# A helical minibinder against TusC

The starting design was a 69-residue minibinder directed at the sulfurtransferase complex subunit TusC from Aliikangiella. All structures were computer models, and all effects on binding were predicted from them rather than measured.

Target sequence: MTNEQITTCIIIKSPPFSAIDGKEGIDLALVCAAFDQQVNLIFVEQGIFHLIKSQDSNCIDDKLHDKQLNAIEFYDIDKIYVESESLEKFHLTEKHLLSHVDCLPSSDIKTLCHSANQTVIF

Starting binder sequence: PRDPEYARKLLRLFRTVARLLRRARRRGAGTQVRRIVLQLFRDMGRELRASGDPDIVDEAERIYAEAMQ

Here is the predicted structure of the unmutated complex.
């Protein structure tokens, strides 16, 4: 008997614009969500900078950053999380981020990943 | 009948998955990433071929052939 619906956790550790790994992880999340999976898109460490509002990012890269953010919202990824400890590490709060993300402590993220069918890190 | 915009959206996503698969194979991405992307690729290809729209099926076959090069 197959499972009813696949739950996939996608953890983004890679910062924006330094490597394509973070973008590939976001692309995979969008595809999984569109193809009837439950997706937990989770930003930790330097990956949290993908969620910073454009007016606080690098000027030259603002347009690319804004396009990536719009893609996330457009495909309705409902479960977007940021690690609380990572925000504290970089002296950020929820006010620096998009309004549609939830903060979770590392322990809750670990629980999400253990209950998911699969977890991948970018 | 099935929403034709859904089928076109799925075809665009299939192109994205094909790209992810090629990059995962070339870069030696982790086993989990390769497995997930390959499973999506197979499932999406199956659904596109079952759509019954010959233009969509033809394009899906082209994307499949290109990804498997």

Two binder helices formed the interface. The first lay along a helical stretch of the target, from I20 to F35. The second touched the same stretch and reached the target strand spanning Q118 to F122. Each variant was made from the reference, meaning the best design up to that point, and compared with it.

## Contacts along both binder helices

The K9E+R27I variant was predicted to leave the binder less able to bind the target. Binder K9 had packed against target Y75, while binder R27 had touched target I20 and formed a salt bridge with target D21. The variant could not be placed reliably. Isoleucine cannot form that bridge, but the effects of the two changes were not separated.

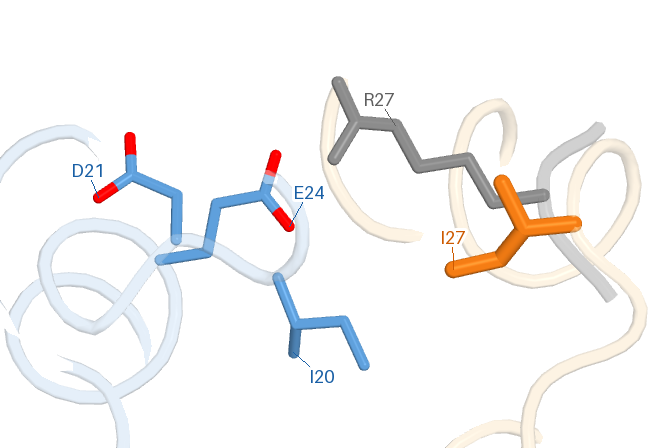
R27I near target I20, D21 and E24, with the old side chain in gray, the new one in orange and target residues in blue. Only one of the repeated predictions is pictured each time, with dashes for its possible hydrogen bonds; the description keeps to bonds found in a majority of the models.

According to the prediction, L40M made the binder worse at holding the target. The leucine had rested against target F35, and no dependable arrangement emerged with methionine. Both are hydrophobic, so shape may have mattered here.

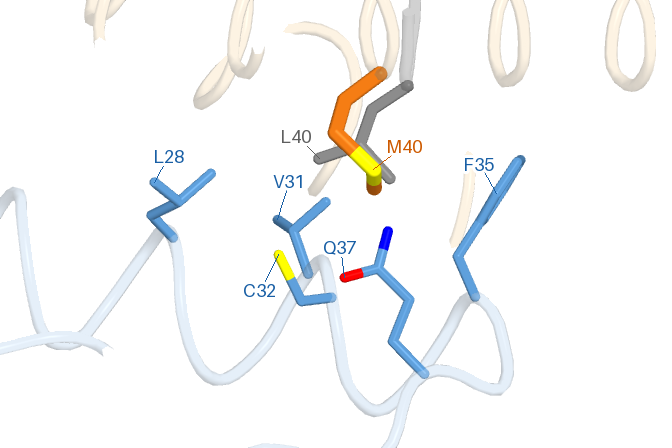
L40M with target L28, V31, C32, F35 and Q37.

The binder carrying V33G underperformed the reference in modelled binding. Valine had covered target V120 and F122, whereas the variant's position on the target was uncertain. Glycine offers no side chain for packing and tends to loosen helices, and either could have contributed.

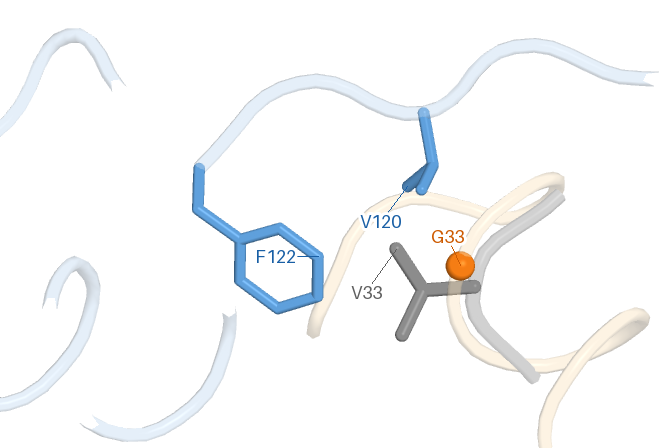
V33G beside target V120 and F122.

V17Q was expected to weaken binding. Glutamine still touched target V31, as valine had, but probably suited this nonpolar surface less well. Elsewhere, binder I36 lost contact with target L28, and binder L40 met target C32.

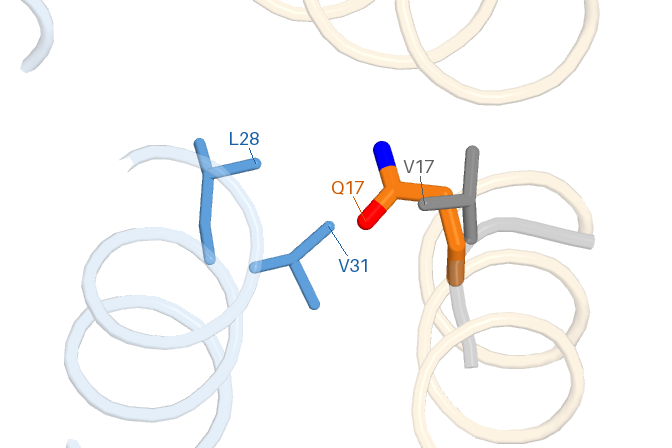
V17Q near target L28 and V31.

## The strand, F35 and the acidic patch

I36T made the binder no better or worse at holding the target in the prediction. Isoleucine had contacted target L28 and Q118, whereas threonine lay against target Q118 and V120. Binder V37 took up the contact with target L28, perhaps compensating for the smaller side chain.

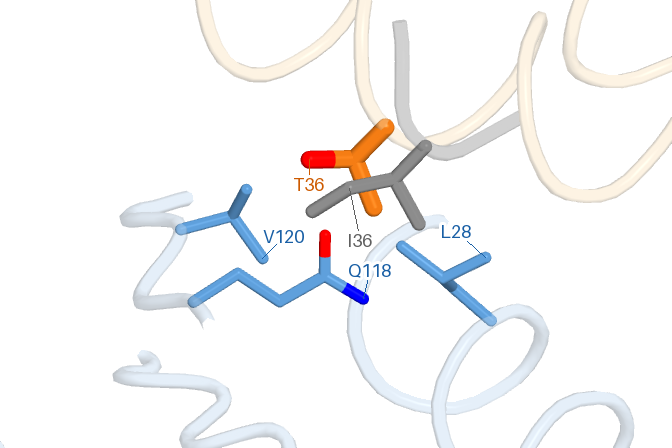
I36T with target L28, Q118 and V120.

With E47I, the binder matched the reference in computed binding. Glutamate had only grazed target F35, and isoleucine packed against the ring, but the closer contact brought no evident benefit.

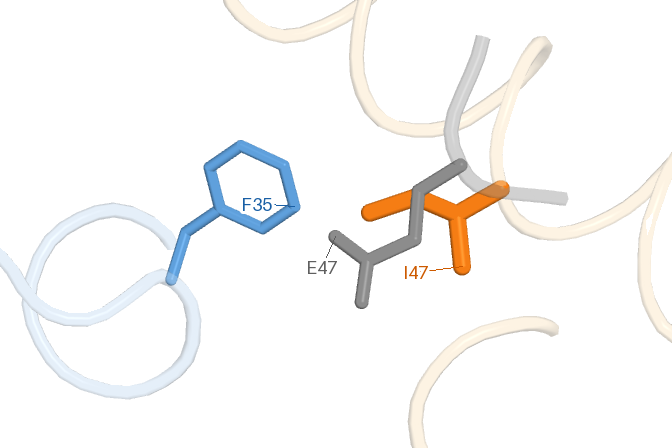
E47I beside target F35.

The V17E+R23K variant was predicted to bind the target less well. Binder V17 had lain on target V31, and binder R23 had touched target I20 and paired with target E24. The variant gave no trustworthy model of the complex. A charge beside target V31 was a plausible liability, in keeping with V17Q, but the lysine may also have contributed. The starting design remained the reference.

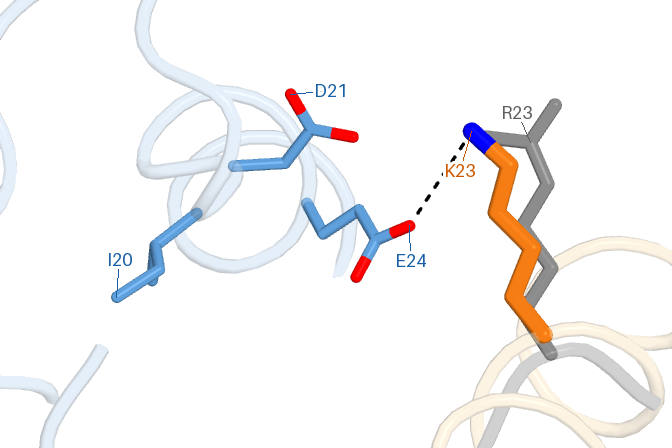
R23K near target I20, D21 and E24.

## The surface around target A34 and F35

According to the prediction, L13H made the binder better at holding the target. Leucine had contacted target V31 and A34, while histidine lay against target L30 and A34. Its flat ring may have fitted this patch better than a branched chain. This variant became the reference.

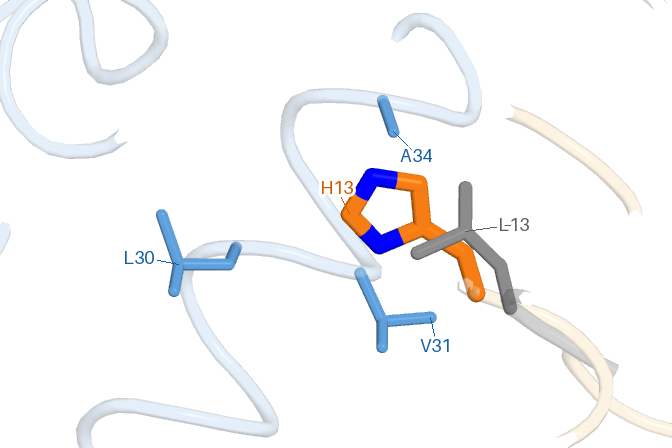
L13H with target L30, V31 and A34.

The binder carrying H13Y+L40V fell below the new reference in modelled binding. Tyrosine kept the histidine's contacts, added target V31 and hydrogen-bonded to target D76. At binder position 40, valine lost the packing on target F35 and only brushed target V31, C32 and Q37. Several polar contacts also shifted, including loss of a salt bridge between binder R19 and target D27. The shorter reach of valine was a possible cause, although this pair alone could not establish it.

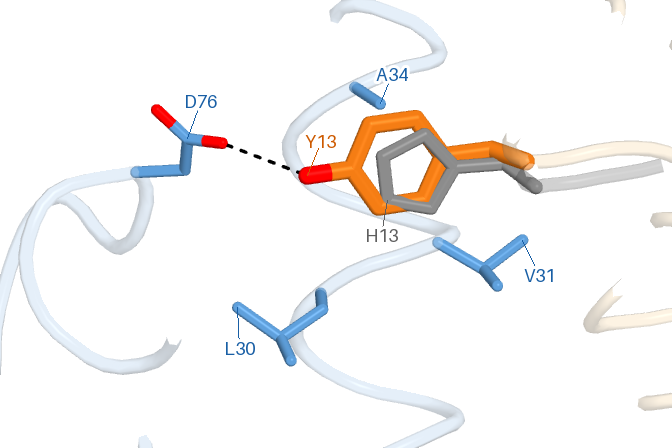
H13Y with target L30, V31, A34 and D76.

L10V was expected to leave the binder just as able to bind. Valine preserved the leucine's contact with target F35, suggesting that a smaller hydrophobic residue sufficed. Binder R27 gained salt bridges to target D21 and E24 without a net advantage.

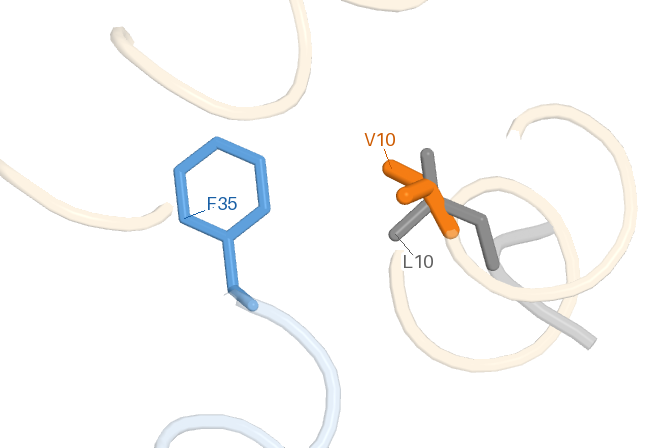
L10V beside target F35.

H13F+E47D made no clear difference to the predicted hold on the target. Phenylalanine extended the histidine's contacts to target V31 and Y75, and aspartate touched target F35, as glutamate did in this reference. The broader ring contact thus gave no gain in this pairing, and L13H alone was carried forward.

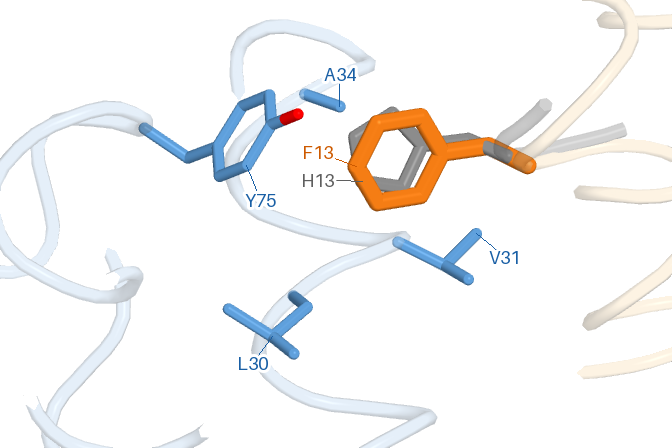
H13F with target L30, V31, A34 and Y75.

## The strand and the neighbouring helical face

The binder carrying V33R outperformed the reference in computed binding. Arginine retained the valine's packing on target V120 and F122 and added a hydrogen bond to the backbone of target I121. Its long aliphatic stem apparently served as a hydrophobic contact while its tip supplied a polar one, neither of which the glycine side chain could offer. Binder R27 also paired with target D21, though that bridge had appeared in unimproved variants too. The design with L13H+V33R became the reference.

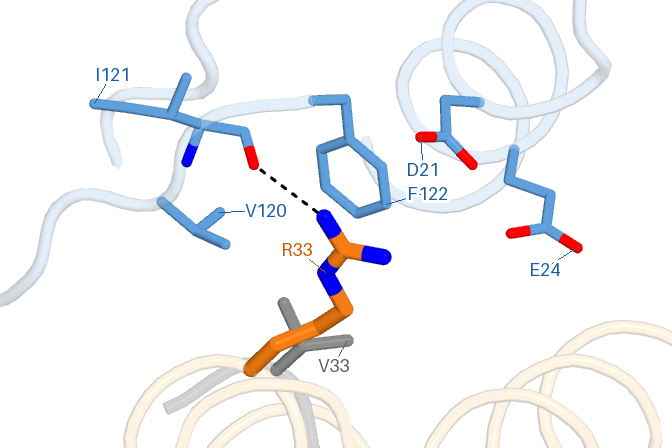
V33R with target D21, E24, V120, I121 and F122.

H13Y, now made alone, was predicted to leave binding about the same. Both rings contacted target L30, V31 and A34, and binder R33 gained a salt bridge to target D21. This tolerance pointed toward L40V as the cause of the H13Y+L40V decline, although the reference had since changed.

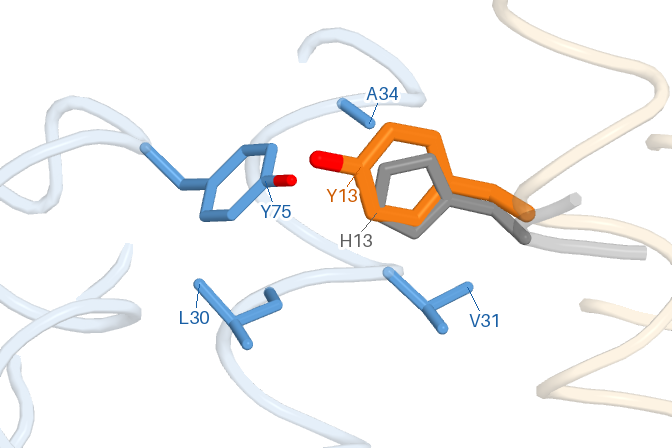
H13Y with target L30, V31, A34 and Y75.

According to the prediction, E47M neither strengthened nor weakened the binder's hold. Methionine lay on target F35 as glutamate had, again suggesting little preference at this position. Elsewhere, binder H13 reached target Y75, and binder L40 lost contact with target V31.

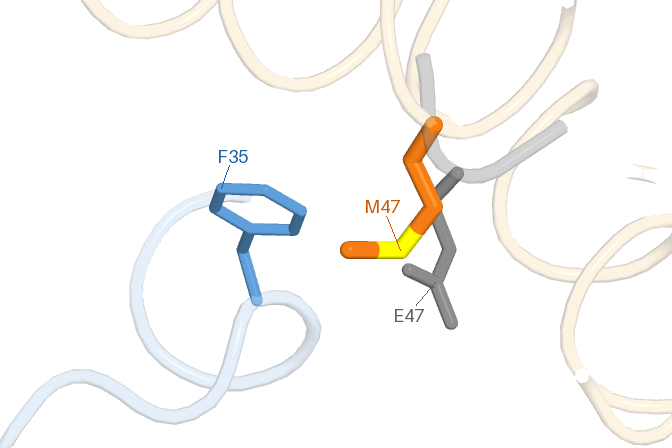
E47M beside target F35.

With I36V+E47V, the binder surpassed the reference in modelled binding. Binder V36 kept the isoleucine's contacts with target Q118 and V120, and binder V47 kept the glutamate's contact with target F35. These unchanged partners did not explain the gain, and neither change was tested alone. Both were carried into the new reference.

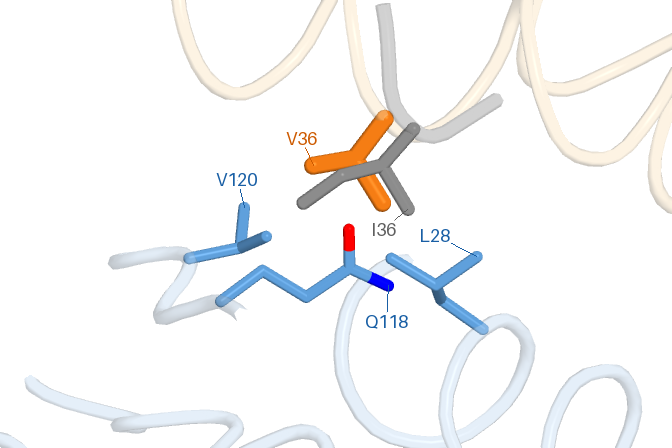
I36V with target L28, Q118 and V120.

The V47A variant was expected to bind about as well as that reference. Alanine still touched target F35, so the extra bulk of valine seemed dispensable. The reference kept its valine.

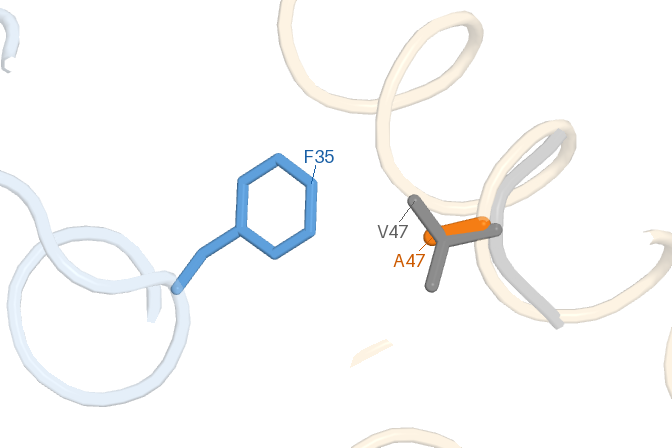
V47A beside target F35.

## The complete interface

The best design carried L13H+V33R+I36V+E47V. It was predicted to bind far better than the starting design, and its interface was modelled with confidence.

Final binder sequence: PRDPEYARKLLRHFRTVARLLRRARRRGAGTQRRRVVLQLFRDMGRVLRASGDPDIVDEAERIYAEAMQ

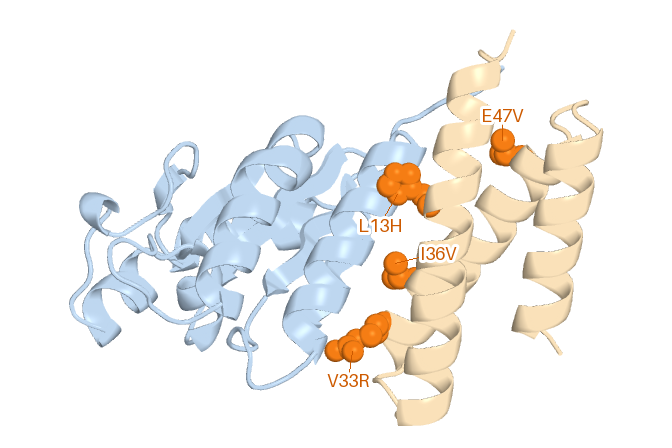
The final complex, with the target in pale blue, the binder in pale orange and side chains that differ from the start as orange spheres.

The predictions favored a hydrophobic centre over target L28, V31 and F35, supplied by binder L10, V17, L20, V37, L40 and M44. Leucine was preferred at binder position 40, while position 10 also accepted valine. Binder position 13 favored a ring against target L30, V31 and A34, with no clear advantage for tyrosine or phenylalanine over histidine.

At the target strand, the models favored arginine at binder position 33, able both to pack and to reach the backbone. Valine at positions 36 and 47 was favored as a pair, although position 47 tolerated varied side chains. Binder R19, R23, R27 and R33 complemented the acidic target residues D21, E24 and D27, though the separate value of each salt bridge was not established.

The predictions argued against polar or charged residues at binder position 17, glycine at 33, and methionine or probably valine at 40. They also disfavored the pair of changes that removed the positive charges at binder positions 9 and 27.